A protein surface that mixes aromatic rings with charged groups poses two problems at once: a partner has to cover the rings, and it has to replace the water it strips from the charges. This site on a response regulator from Flavobacterium was such a surface, with a phenylalanine and a tyrosine lying among carboxylates, lysines and a stretch of strand. The binder was a nanobody of 118 residues.

Target sequence: MKQLDTILLIDDDFATNYLHKKIISKSGIDTPIEVANDGEEGINKLLSLNKSINNENATILVFLDLNMPVMDGWGFLKQFAIIRSTVLCNVDLYVLSSSINPDDKARATSNSLVIDYYPKPLSIATLKNIRSNYL

Starting nanobody: QVKLEESGGGLVQAGGSLRLSCAASGRTFSINDVGWFRQTPGKERELVAAIRILDGRTHYADSVKGRFTISRDNAKSTVYLQMNSLKPEDTAVYYCAAQVYGESDLYWGPGTQVTVSS

The predicted pose of the binder on its target:
Amino acid sequence: MKQLDTILLIDDDFATNYLHKKIISKSGIDTPIEVANDGEEGINKLLSLNKSINNENATILVFLDLNMPVMDGWGFLKQFAIIRSTVLCNVDLYVLSSSINPDDKARATSNSLVIDYYPKPLSIATLKNIRSNYL
Amino acid sequence: QVKLEESGGGLVQAGGSLRLSCAASGRTFSINDVGWFRQTPGKERELVAAIRILDGRTHYADSVKGRFTISRDNAKSTVYLQMNSLKPEDTAVYYCAAQVYGESDLYWGPGTQVTVSS
Repeated sequence: MKQLDTILLIDDDFATNYLHKKIISKSGIDTPIEVANDGEEGINKLLSLNKSINNENATILVFLDLNMPVMDGWGFLKQFAIIRSTVLCNVDLYVLSSSINPDDKARATSNSLVIDYYPKPLSIATLKNIRSNYL
Repeated sequence: QVKLEESGGGLVQAGGSLRLSCAASGRTFSINDVGWFRQTPGKERELVAAIRILDGRTHYADSVKGRFTISRDNAKSTVYLQMNSLKPEDTAVYYCAAQVYGESDLYWGPGTQVTVSS
């Protein structure tokens, strides 16, 4: 089973990031949390985390919002696909959205880098289920 | 480095109004968002309102929608919380906090007491 090392929240919304930090804590998850406010910062933090962790058995758990300034979630996924081969750590990525657009869900779940698609905000039940995949 | 100072707290009768100020100093150009939080003894801090500095986009907790207004004055590096129609349940220590681009932790002010008498 994989080791959970860090959670990376990639979302430009201050209120959502604060809420998710609280929900993660209430789910009994004390894994360190990093925040990125756009896709570009998200890529930079992912690469930085990979370098500092430097462990093929470690996992970075990513929650990615689609709608962000500078570089949106689709832009993040495109860049992540390009750099994925340089990343040693496991990266488990979930897309989060408040969008009711079924095309976004279909597009996200068809991407091989995306484990699943969830509505915002994350629930305690969802987080406990995700956490159970790790040591 | 970012430093935050709240002001404008005090005692007010129910139905009254107060305006809180959050003055930022230091590397203020790096601030993405400012939020107002409140905390009563024995409870967790709750987010009350937030504003995106660049474009002015706002967020409000359901308990304060229609009564509180968050605003900014970028020239003064100051964010305001206008609190109208105050209720005794609004009594709390109010904190401002800033999200700085590239940083995962928030910068917090020391807080200001707001007391609403019935």

All structures were computed, and the effect of every edit was inferred from the predicted interface rather than measured. Residues are numbered sequentially along each chain, not by an antibody scheme. Each round edited the best design so far, called the parent.

In the starting model, the binder's Asp33, Phe37, Ala50, Gln99 and Leu106 lay against target Phe14. Arg52 and Arg57 of the binder's CDR2 loop paired with target Asp12, while CDR3 made hydrogen bonds to target Lys21, Glu34, Val35, Asp38, Glu41 and Lys45.

## Round 1: G102T

Given G102T, the binder was predicted to bind far worse. The backbone of Gly102, in CDR3, had hydrogen-bonded to target Glu41 and Lys45, but the variant could not be placed reliably. Threonine branches right beside the backbone and may have disturbed the shape of the loop. The starting design remained the parent.

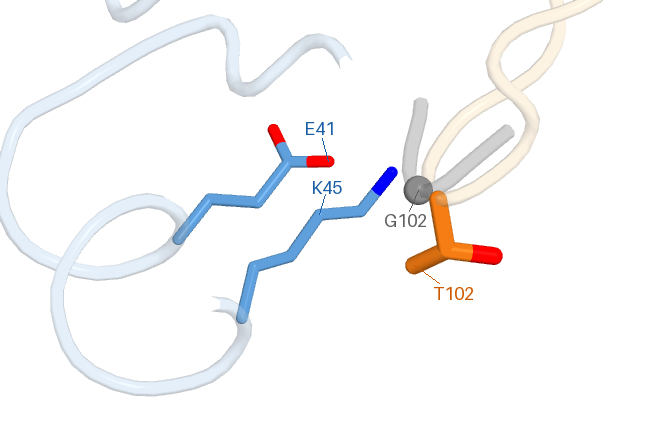
G102T beside target Glu41 and Lys45, with the old side chain in gray, the new one in orange and target residues in blue. These views use one predicted model apiece and draw its polar contacts as dashes; the discussion ignores those that don't recur across predictions.

## Round 2: Q99K

The CDR3 edit Q99K strengthened predicted binding. Lysine kept glutamine's contact with target Phe14, reached target Val35 and hydrogen-bonded to target Asn37, which lost its bond to binder Asn32. A long hydrocarbon stem with a polar tip plausibly suited this mixed patch in this parent. The edit was carried forward.

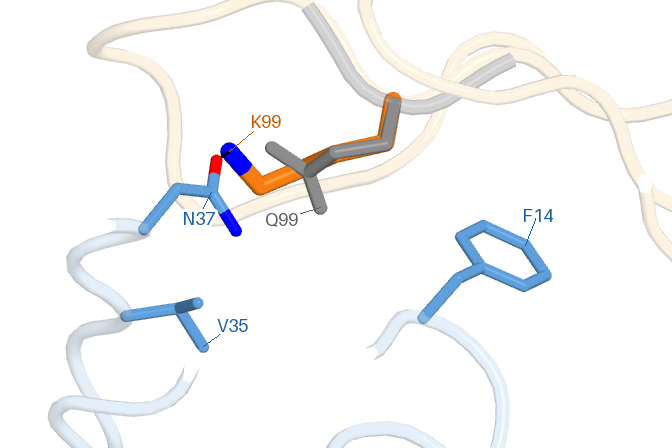
Q99K with target Phe14, Val35 and Asn37.

## Round 3: N32S and S104R

Together, N32S and S104R rendered the binder far less sticky in the prediction, with no dependable bound arrangement. Binder Asn32 had only grazed target Asn37, whereas Ser104 had hydrogen-bonded to target Lys21, Glu34, Lys45 and the Val35 backbone. Arginine probably could not fit that close network, although neither edit was tested alone. Both were dropped.

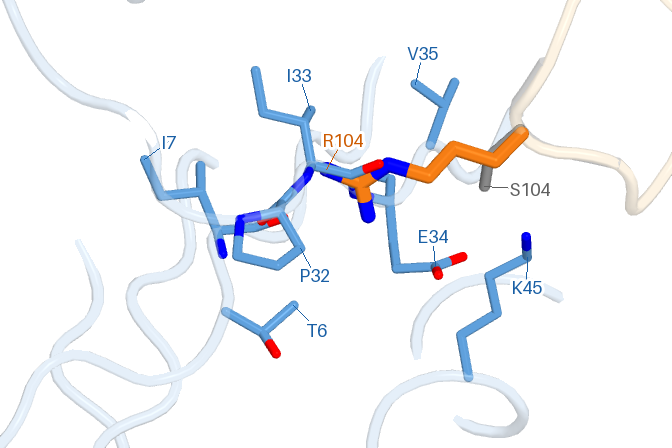
S104R laid onto the parent's pose, near target residues including Ile33, Glu34, Val35 and Lys45.

## Round 4: D33S and K99Q

With D33S and K99Q, computed binding strength was higher than for the parent. Ser33, in CDR1, lay against target Phe14 as aspartate had, and the restored Gln99 kept that ring while giving up target Val35 and Asn37.

This new parent differed from the start only by D33S, so that edit accounted for the gain over the starting design. A neutral serine was probably cheaper to shield from water beside an aromatic ring than a carboxylate.

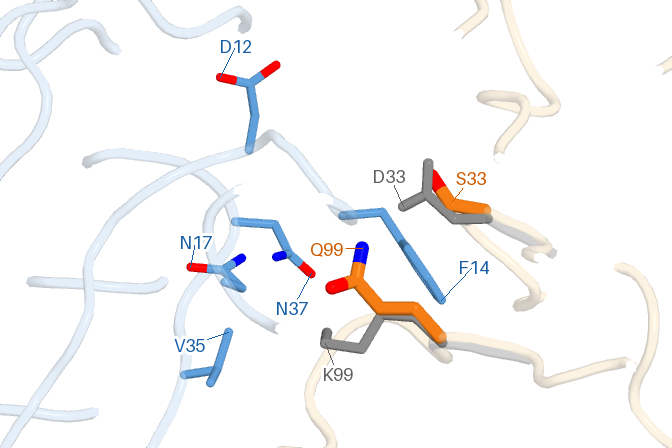
D33S and K99Q with target Asp12, Phe14, Asn17, Val35 and Asn37.

## Round 5: V34M

The predicted effect of V34M was weaker binding. Val34, in CDR1, had made no lasting contact, and methionine merely brushed target Phe14. Binder Asp105 gained a salt bridge to target Lys21 and binder Trp108 met target Tyr18, while binder Arg57 lost a bridge to target Asp13. These mixed changes did not explain the decline. Valine stayed.

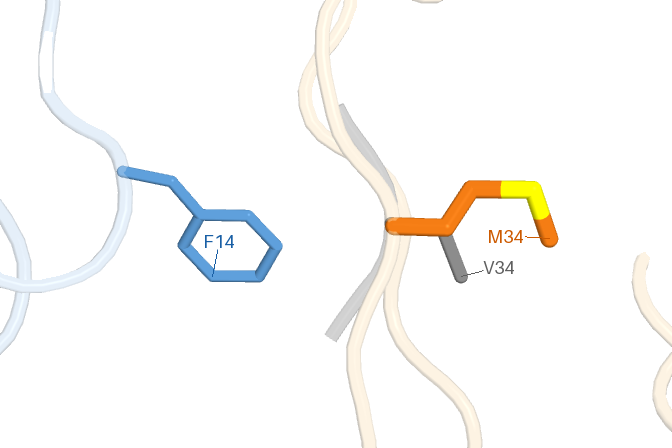
V34M beside target Phe14.

## Round 6: G35W and E103T

Once G35W and E103T were introduced, binding was expected to fall far below the parent's. Gly35, in CDR1, had lightly touched target Phe14, and Glu103, in CDR3, had skirted target Glu41 and Lys45. No convincing complex emerged. The bulky indole may have taken space needed by the target's ring, but the paired edits left the cause open. Neither was kept.

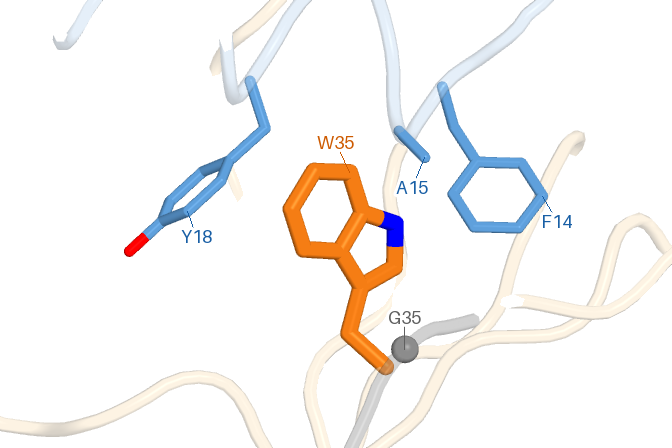
G35W with target Phe14, Ala15 and Tyr18.

## Round 7: Y101G

With Y101G, the binder was predicted to hold the target less well. Tyr101, in CDR3, had hydrogen-bonded to target Asp38 and rested against target Glu41. Glycine offered only faint contact with target Asn37 and Glu41. Losing both the ring and its hydroxyl was the likely cost, and tyrosine was retained.

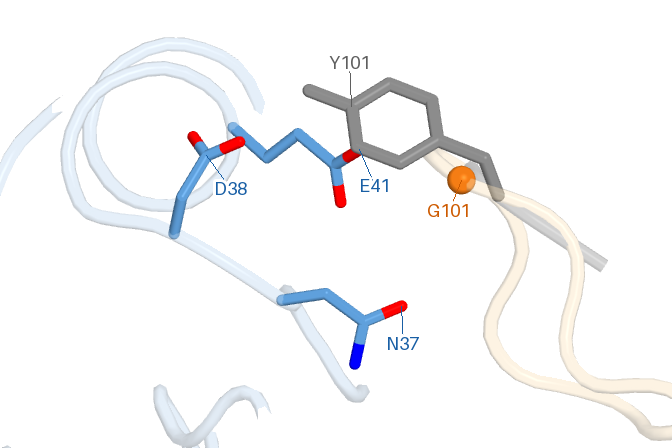
Y101G with target Asn37, Asp38 and Glu41.

## Round 8: H59L and E103F

H59L in CDR2 and E103F in CDR3 greatly weakened modelled binding. Leu59 kept histidine's contact with target Ala15 and added target Leu19, while Phe103 only grazed target Asn37. The binder shifted, gaining hydrogen bonds elsewhere, but its Ala50 left target Phe14 and its Arg57 lost salt bridges to target Asp12 and Asp13. The new contacts apparently did not repay the move. Neither edit could be blamed alone, and the parent stood.

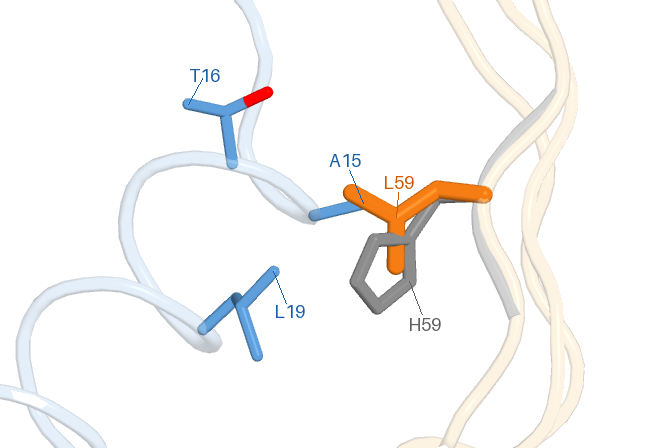
H59L with target Ala15, Thr16 and Leu19, the parent laid onto the variant's pose.

## Round 9: Y101H

Y101H left the binder less sticky toward the target in the model. Histidine still lay against target Glu41 but lacked the hydrogen bond to target Asp38. Taken with the glycine variant, this suggested that a ring alone was insufficient and that the reach of the hydroxyl mattered. Binder Tyr101 stayed.

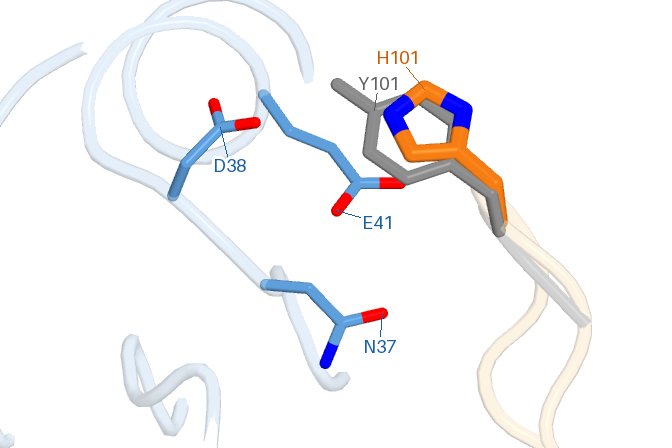
Y101H with target Asn37, Asp38 and Glu41.

## Round 10: G35L

For G35L, predicted binding strength was far lower than for the parent. Glycine had sat just within reach of target Phe14, and with leucine the binder found no settled position. This single edit showed that enlarging binder position 35 was enough to disrupt the modelled complex, probably by crowding the ring. It was discarded.

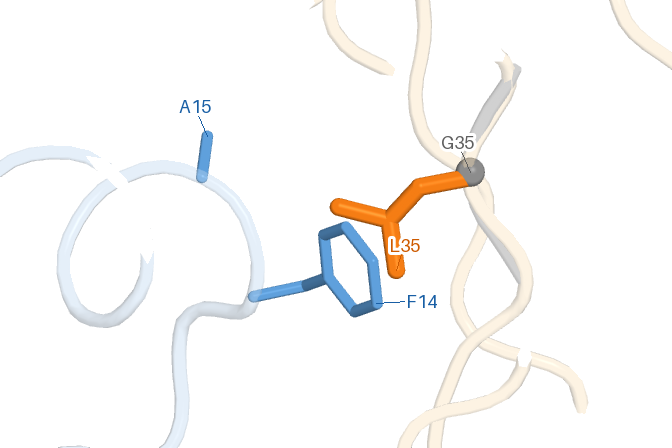
G35L laid onto the parent's pose, beside target Phe14 and Ala15.

## Round 11: N32R and R52W

The expected effect of N32R with R52W was much weaker binding. Binder Arg52 had formed a salt bridge with target Asp12, and binder Asn32 had brushed target Asn37. The variant gave no trustworthy placement. Loss of the charge pair, added bulk at either position, or both could have been responsible. The parent was unchanged.

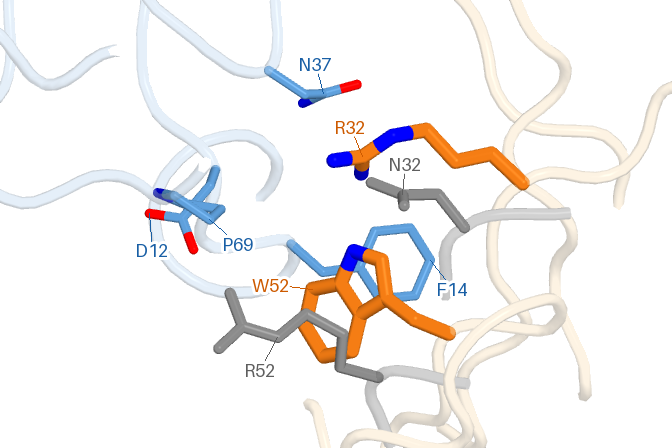
N32R and R52W with target Asp12, Phe14, Asn37 and Pro69.

## Round 12: Q99K

When Q99K was made in the parent carrying Ser33, binding was predicted to decrease sharply. Lysine again reached beyond target Phe14 to Val35 and Asn37, and it added a salt bridge to target Glu41. However, binder Tyr101 and Ser104 lost hydrogen bonds to target Asp38 and Lys45, respectively, and binder Arg57 lost its bridge to target Asp13.

The same edit had helped when the binder carried Asp33, whose negative charge may have balanced or steered the lysine. Its value thus depended on another binder residue. Gln99 was kept.

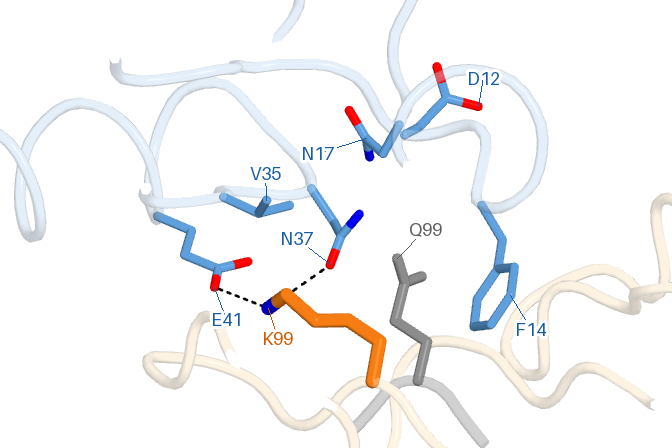
Q99K with target Asp12, Phe14, Asn17, Val35, Asn37 and Glu41.

## Round 13: G35N

Given G35N, the binder was expected to bind far worse. Asparagine pressed against target Phe14 more fully than glycine had, but the binder moved: its Ser33 and Ala50 came off that ring, and its Arg57 parted from target Asp12. New contacts with target Asp12 and Asp13 did not compensate. Even a modest polar side chain seemed too large here, so glycine remained.

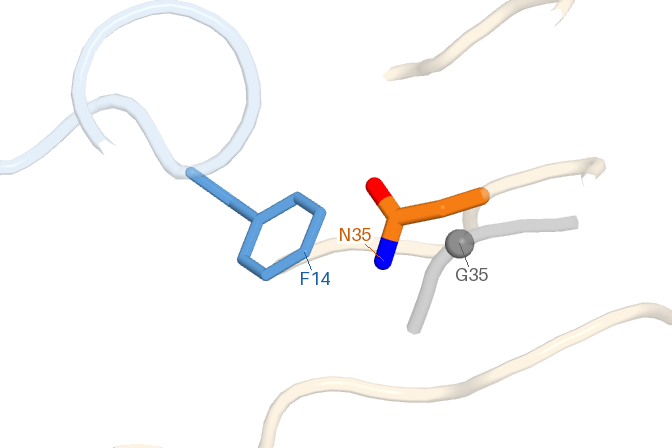
G35N beside target Phe14.

## Round 14: N32L and L106D

N32L in CDR1 and L106D in CDR3 strengthened predicted binding. Leu32 settled against target Asn37, which asparagine had only grazed. Asp106 preserved leucine's contact with target Phe14 and added a salt bridge to target Lys21.

Elsewhere, binder Gln99 gained hydrogen bonds to target Asn17 and the Asp12 backbone, and binder Trp108 met target Tyr18. Binder Ala50 lost touch with target Phe14, and binder Arg57 lost its bridges to target Asp12 and Asp13. Closer packing and the new charge pair may both have helped, but their shares could not be separated. Both edits entered the parent.

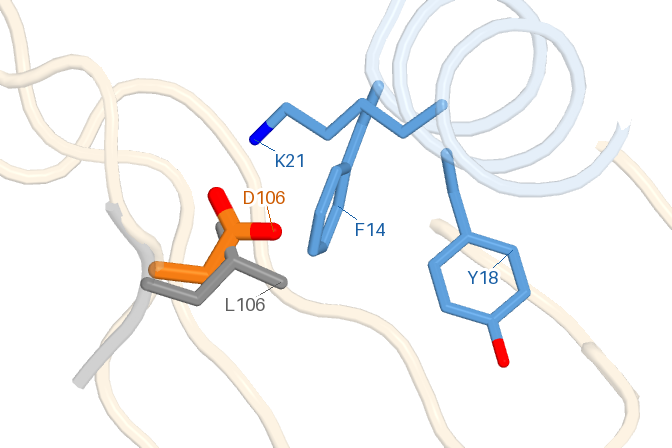
L106D with target Phe14, Tyr18 and Lys21.

## Round 15: I53M

I53M left the modelled binder about as sticky as before. Neither side chain at this CDR2 position made persistent contact with the target, and a regained salt bridge between binder Arg57 and target Asp13 brought no evident benefit. The parent kept isoleucine.

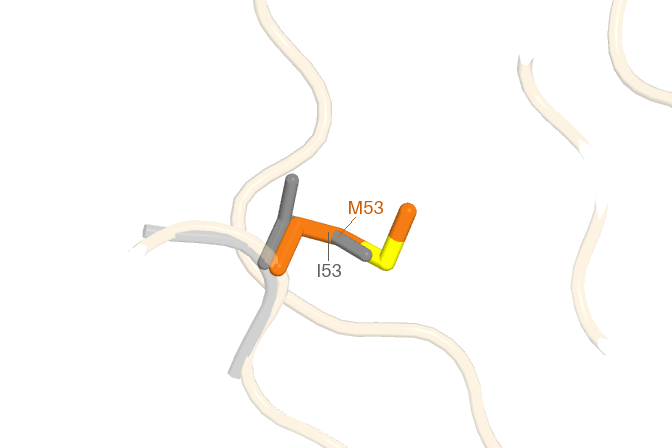
I53M, with no target residue close enough to be drawn.

## Round 16: S33M

For S33M, computed binding strength fell far below the parent's. Binder Ser33 had fitted against target Phe14, whereas the methionine variant could not be positioned with confidence. Methionine often pairs well with aromatic rings, but here it probably lacked room. Serine stayed.

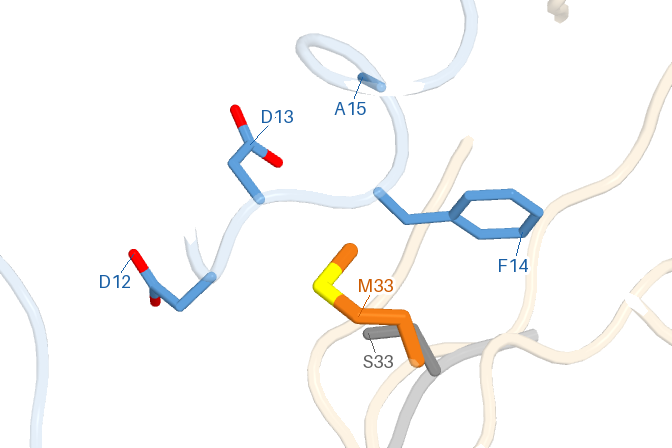
S33M with target Asp12, Asp13, Phe14 and Ala15.

## Round 17: A50V

The predicted effect of A50V was stronger binding. Ala50, in CDR2, no longer made steady contact in the parent, and valine restored packing against target Phe14. Its extra methyl groups plausibly filled a small gap beside the ring. The edit was carried forward.

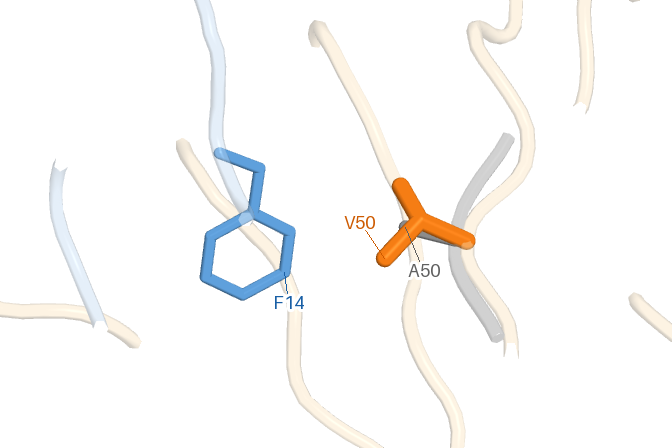
A50V beside target Phe14.

## Round 18: G102W

With G102W in place, binding was expected to decrease relative to the parent. Tryptophan kept the backbone hydrogen bond to target Glu41, added one to target Lys45, and lay across both residues and target Asn44. Its neighbour Tyr101, however, lost its packing on target Asn37 and its bond to target Asp38, which may have outweighed the gains. Unlike threonine earlier, tryptophan allowed a defined complex, so size alone did not seem to govern this position. Glycine was retained.

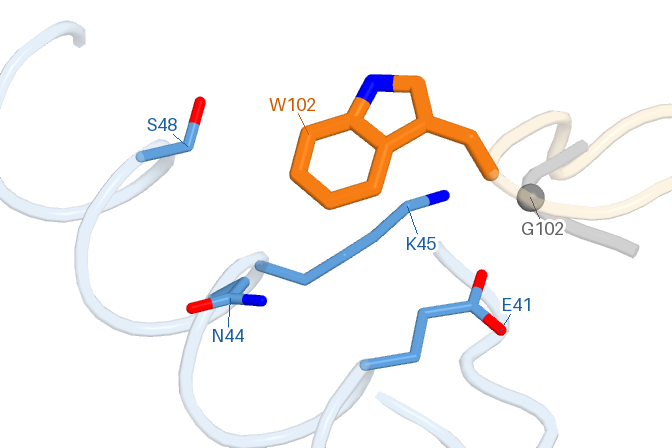
G102W with target Glu41, Asn44, Lys45 and Ser48.

## The resulting design and the needs of the site

The best design was the one from round 17, carrying N32L, D33S, A50V and L106D. Its interface was modelled with confidence, and it was predicted to bind far better than the start.

Final sequence: QVKLEESGGGLVQAGGSLRLSCAASGRTFSILSVGWFRQTPGKERELVAVIRILDGRTHYADSVKGRFTISRDNAKSTVYLQMNSLKPEDTAVYYCAAQVYGESDDYWGPGTQVTVSS

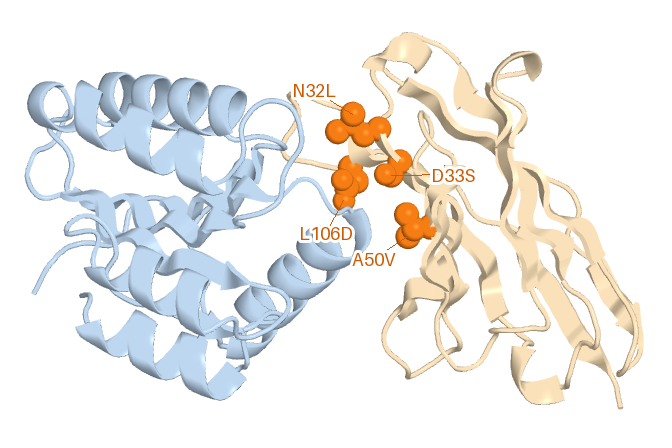
The whole final complex, with the target in pale blue, the binder in pale orange and side chains that differ from the start as orange spheres.

The predictions favored a close-fitting enclosure for target Phe14, built from binder Ser33, Phe37, Val50, Ala97, Gln99 and Asp106. Size had to be matched at each position: small and neutral at 33, compact and hydrophobic at 50, and glycine at the nearby position 35. Binder Phe37 and Trp108 covered target Tyr18, and binder Leu47 covered target Ala15.

Around this core, the predictions favored precise polar contacts from CDR3: tyrosine at 101 to reach target Asp38, glycine at 102 with its backbone on target Glu41, and serine at 104 among target Lys21, Glu34, Val35 and Lys45. Aspartate at 106, facing target Lys21, was favored in combination with leucine at 32, against target Asn37.

They argued against enlarging binder position 35, a long side chain at 33, threonine or tryptophan at 102, and lysine at 99 once 33 was serine. Arginine at 104 was also suspect, though tested only in a pair. Salt bridges from binder Arg57 appeared expendable, whereas every variant that lost the hydrogen bond from binder Tyr101 to target Asp38 was predicted to bind worse, whatever it gained elsewhere.